Mutating a minibinder against a Rogerhendrixvirus glycosyltransferase

The target is a glycosyltransferase from an unclassified Rogerhendrixvirus.

Target sequence: MGTMKVPSLPIAEGIVPIPRVIHQVWVGGQPPYWVRQLWLRWDAFGVKNDFEVRRWTDNNTEHTISWRVAQEHNLTAVQMADFLRIEILALQGGLYMDSDTMPLRDLSSWVGLRPGWLAHGQSWLNSGEPTVSNAMIGMPKGTAFMSELFEHAVKALDRGVKNTFDIAGPKAYRRLLTDDMGIEVAHEDAFPAFREKQKRAERSLGRPMTVDELKVMYPAARVAHLSAESWVEGKIERRALDV

Starting minibinder: MIKINKKEFLKIVKEVRKKYKIKDPDFVDYALQIFELASDDGTVSERIAKAIVKRVKEMAKEQ

Every structure and binding outcome here is a prediction from a modeled interface, not a measurement.

The first design has L37F and A38Q. Binding-wise, it is predicted to be badly impaired compared with the start. In the binder's second helix, Leu37 originally rests against the target's Leu40, Arg41 and Ala44, while Ala38 grazes the target's Ala44, Val47 and Lys48. With both enlarged, the binder cannot be placed reliably. Crowding is plausible, but neither mutation can be singled out.

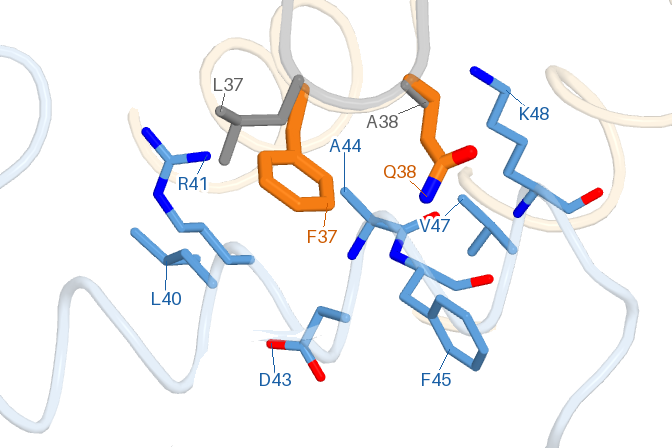
L37F and A38Q laid onto the starting pose near target Leu40, Ala44 and Lys48, with old side chains gray, new ones orange and target residues blue. The close-ups each come from a single predicted structure, whose polar contacts are dashed; the description keeps to bonds found in a majority of the models.

Carrying R55N and E62Y, the binder is expected to be far weaker than the start. Its Arg55, in the third helix, forms a salt bridge with target Asp43 and a hydrogen bond to the backbone of target Val53, despite lying near the target's own Arg55. Short, neutral asparagine makes neither, which may explain the drop, though Tyr62 also gives up a faint contact with target Asn59.

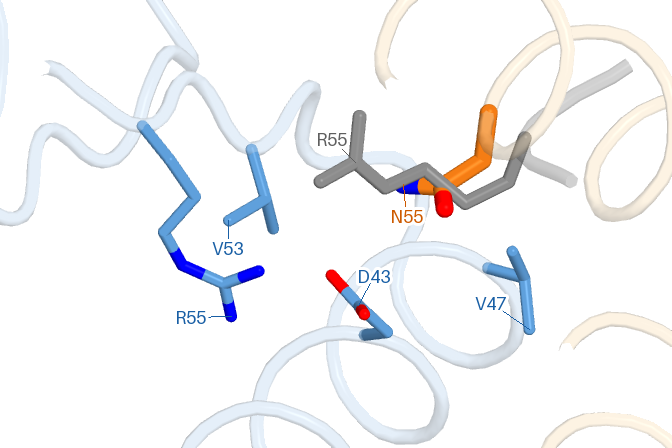
R55N beside target Asp43, Val47, Val53 and Arg55.

According to the prediction, the L37A, E62I design binds about as well as the start, which remains the best design so far. Ala37 loses most of leucine's packing, and Ile62 has no lasting contact. Other contacts shift, and new hydrogen bonds from binder Tyr30 to target Asp43 and from binder Arg47 to the target's Lys48 backbone may compensate.

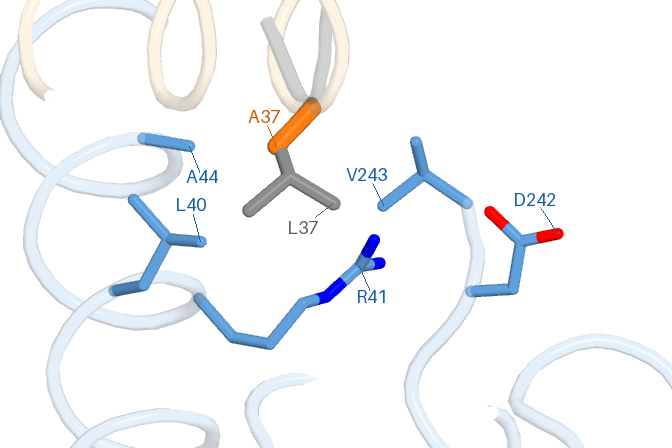
L37A beside target Leu40, Arg41, Ala44 and Val243.

If the binder is given L37V and A38Q, it is expected to bind far worse than the start. Val37 no longer reaches target Arg41. Gln38 presses against target Ala44 and Lys48 and hydrogen bonds to the Ala44 backbone, but binder Asp40 loses its salt bridge to that lysine. Both glutamine designs fare poorly, suggesting that a long polar side chain is awkward here even when it adds contacts.

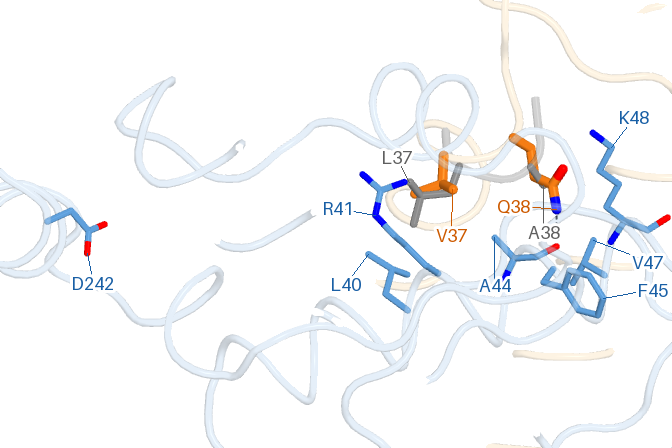
L37V and A38Q beside target Leu40, Arg41, Ala44 and Lys48.

Binding-wise, the Y30F, A38Y design is computed to be severely impaired against the start. Binder Tyr30, which lies against target Leu40, loses only its hydroxyl, while position 38 gains a whole ring. That bulk is the likelier problem, but there is no trustworthy bound model to check.

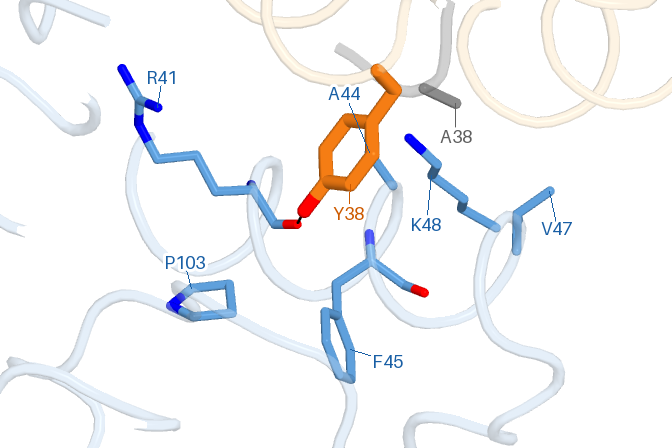
A38Y beside target Ala44, Phe45, Val47 and Lys48.

Carrying Y30M and R55K, the binder is predicted to be weaker than the start. Lys55 stays positive and keeps arginine's links to target Asp43 and Val53, whereas Met30 loses steady contact with target Leu40. The contacts therefore point toward position 30, without isolating it.

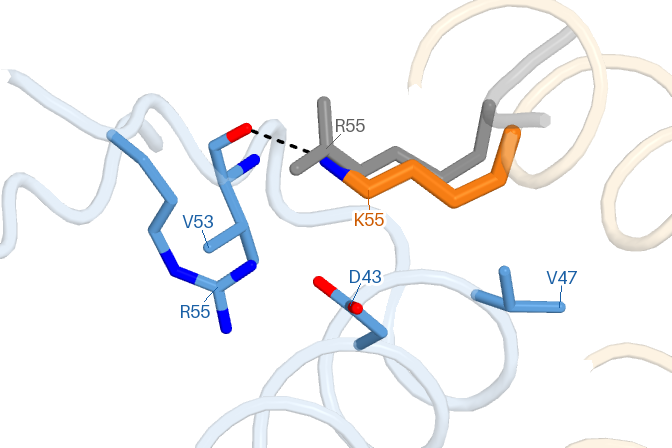
R55K beside target Asp43, Val47, Val53 and Arg55.

According to the prediction, the Y30N, Q33I design binds better than the start. It becomes the best design so far, and both mutations carry forward. These second-helix positions touch target Leu40 before and after, while binder Leu37 stops doing so, so the contacts alone don't explain the gain. Branched, nonpolar isoleucine may suit a leucine surface better than glutamine does, but the credit belongs to the pair.

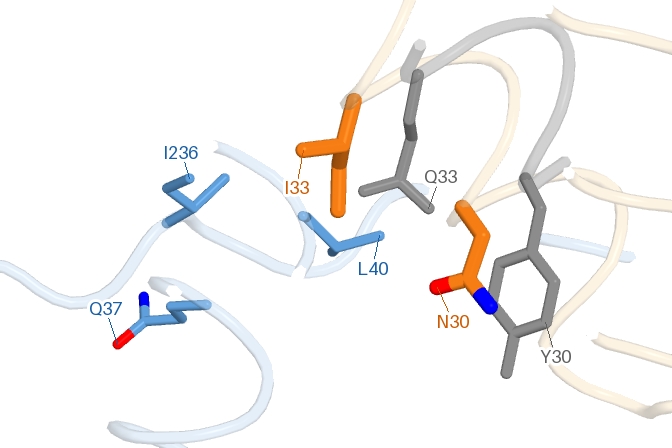
Y30N and Q33I beside target Gln37, Leu40 and Ile236.

If this new binder is given I33L and A38G, it is expected to bind far worse. Leu33 still meets target Leu40, and Gly38, like alanine, only brushes target Ala44 and Lys48. A backbone hydrogen bond between binder Glu62 and target Asn59 disappears, which seems little for such a drop. Glycine may also destabilize the helix.

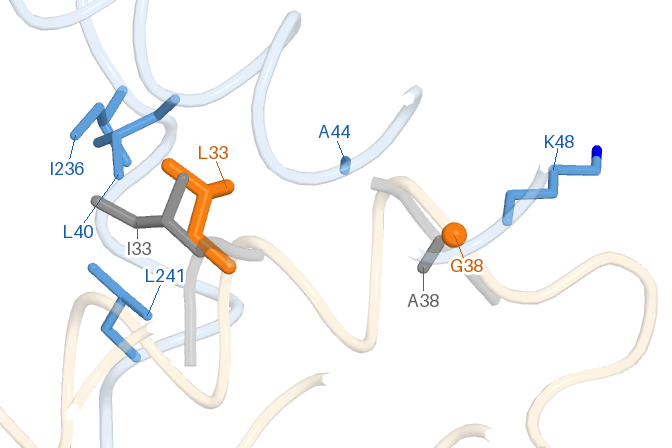
I33L and A38G beside target Leu40, Ala44, Lys48 and Leu241.

Binding-wise, the P25A, L37F design is modeled as essentially unchanged from the best design so far and is not kept. Binder position 25, in a loop, has no steady contact either way. Phe37 keeps target Arg41 and trades target Ala44 for Leu40. A ring can evidently fit here, casting more suspicion on A38Q in the first design. Binder Glu62 again loses its hydrogen bond, so that bond looks dispensable.

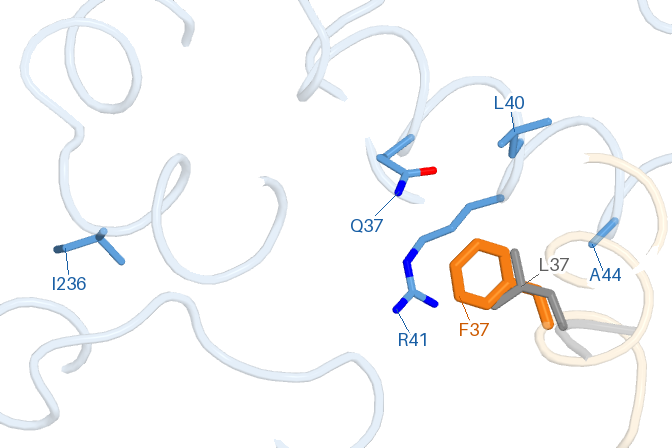
L37F beside target Leu40, Arg41 and Ala44.

Carrying L32Q and R55E, the binder is predicted to be much weaker than the best design so far. Glu55 still touches target Asp43, but like charges replace the salt bridge, and the hydrogen bond to target Val53 is gone. Repulsion is the natural inference. Binder position 32 has no steady target contact, though a polar replacement in that helix could disturb the fold.

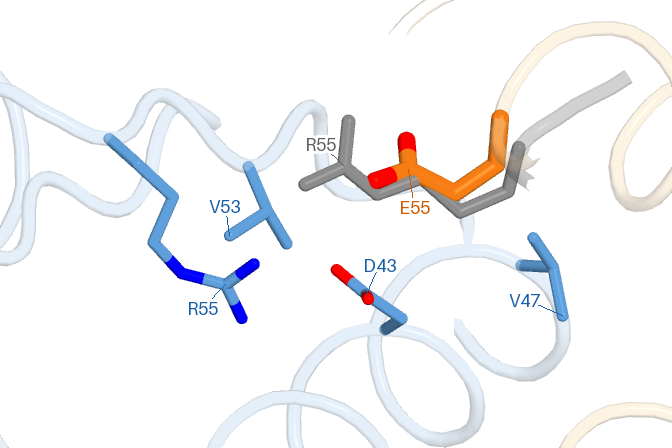
R55E beside target Asp43, Val47, Val53 and Arg55.

According to the prediction, the A38K, M59F design binds far worse than the best design so far. Binder Ala38 only skims target Ala44 and Lys48, as third-helix Met59 does target Leu40 and Asp43. The mutant has no reliable bound arrangement to interpret. Lysine could add unwelcome length and charge beside target Lys48, but the rigid phenylalanine may contribute too.

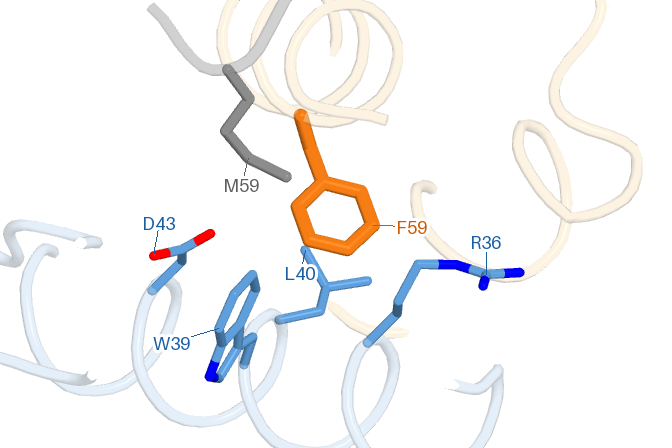
M59F beside target Arg36, Trp39, Leu40 and Asp43.

If the best design so far is given N30D and R55K, it is expected to bind about the same, and neither mutation is kept. Asp30 retains contact with target Leu40, Lys55 again preserves the links to target Asp43 and Val53, and binder Glu36 picks up target Leu241. Lysine looks like a workable substitute, strengthening the case against Y30M earlier.

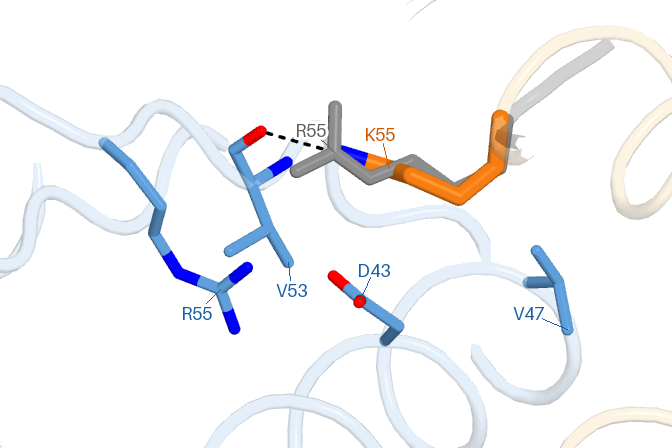
R55K with target Asp43, Val47, Val53 and Arg55 around it.

Binding-wise, the R55N, Q63R design is predicted to be impaired relative to the best design so far. Asn55 again forfeits the salt bridge and hydrogen bond, and Arg63, at the binder's tail, loses a light touch on target Asn59. Binder Arg47 gains a salt bridge to target Asp50 and binder Met59 settles against target Leu40, apparently without making up the difference.

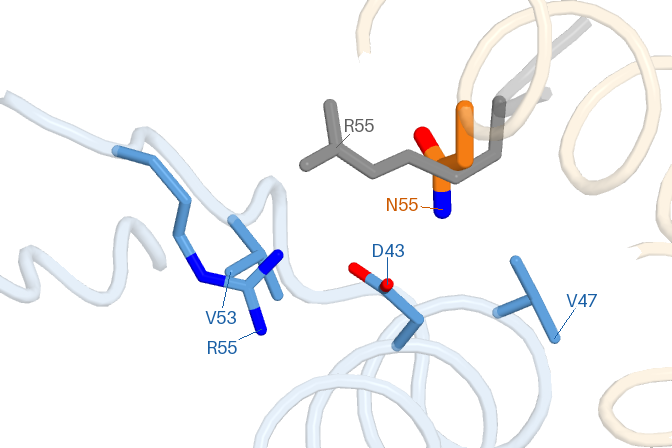
R55N near target Asp43, Val47, Val53 and Arg55.

Carrying A38V and I52L, the binder is computed to be stronger than the best design so far and replaces it, keeping both mutations. Where alanine hardly reached, Val38 nestles against target Ala44, Val47 and Lys48. Leu52, in the third helix, covers target Val47 as isoleucine did. Binder Glu36 and Arg55 gain packing against target Leu241 and Val47, respectively, although binder Asp40 loses its salt bridge and binder Glu58 approaches the like-charged target Glu52. Valine plausibly fills a small gap without overfilling it, but I52L may share the credit.

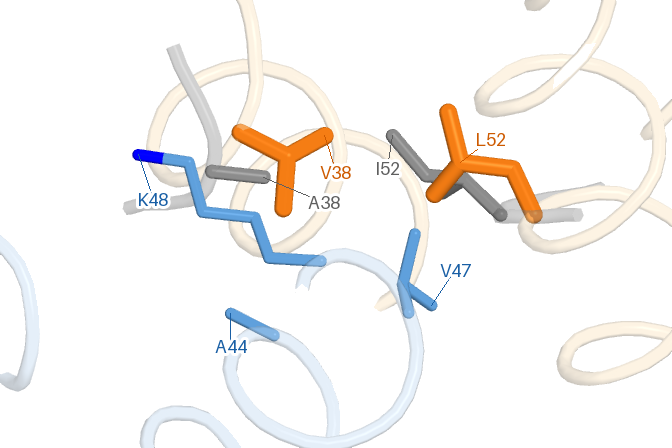
A38V and I52L beside target Ala44, Val47 and Lys48.

According to the prediction, the R55N, E58K design binds much like the best design so far, which stays in place. Asn55 keeps touching target Asp43 and Val47 but loses arginine's polar links. Lys58, a helical turn away, takes over both the salt bridge to Asp43 and the hydrogen bond to target Val53, and removes the like-charge pairing with target Glu52. That handover probably explains why R55N is tolerated this time.

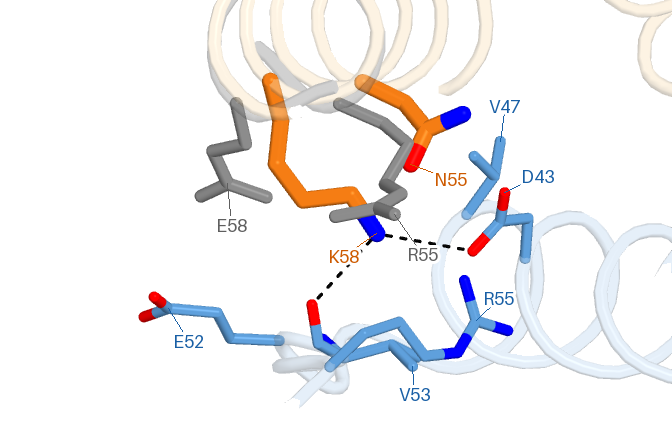
R55N and E58K beside target Asp43, Glu52, Val53 and Arg55.

The best design overall carries Y30N, Q33I, A38V and I52L. Its interface is modeled confidently, and it is predicted to bind far better than the start.

Final sequence: MIKINKKEFLKIVKEVRKKYKIKDPDFVDNALIIFELVSDDGTVSERIAKALVKRVKEMAKEQ

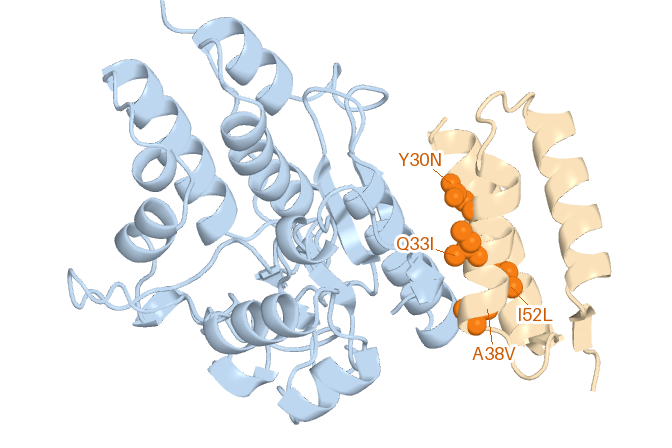
The whole final complex, with the target pale blue, the binder pale orange and side chains that differ from the start as orange spheres.

The predictions favor a largely nonpolar binder face over the target's Leu40, Ala44 and Val47. Binder Ile33 and Ile34 cover Leu40, with Asn30 alongside, where aspartate also seems acceptable. Binder Ile48, Ala51 and Leu52 gather around Val47. Binder Leu37 reaches target Arg41, Ala44 and Leu241, but that position appears tolerant of different sizes. Position 38 looks much fussier and favors something small and nonpolar, alanine or valine. The predictions also favor a long, positive side chain that reaches target Asp43 and the Val53 backbone, either arginine or lysine at binder position 55 or lysine at 58.

They argue against glycine, glutamine, lysine or tyrosine at binder position 38, methionine at 30, a negative charge at 55, and removing that position's positive charge without a nearby replacement. Because the mutations all come in pairs, each of these preferences remains an inference.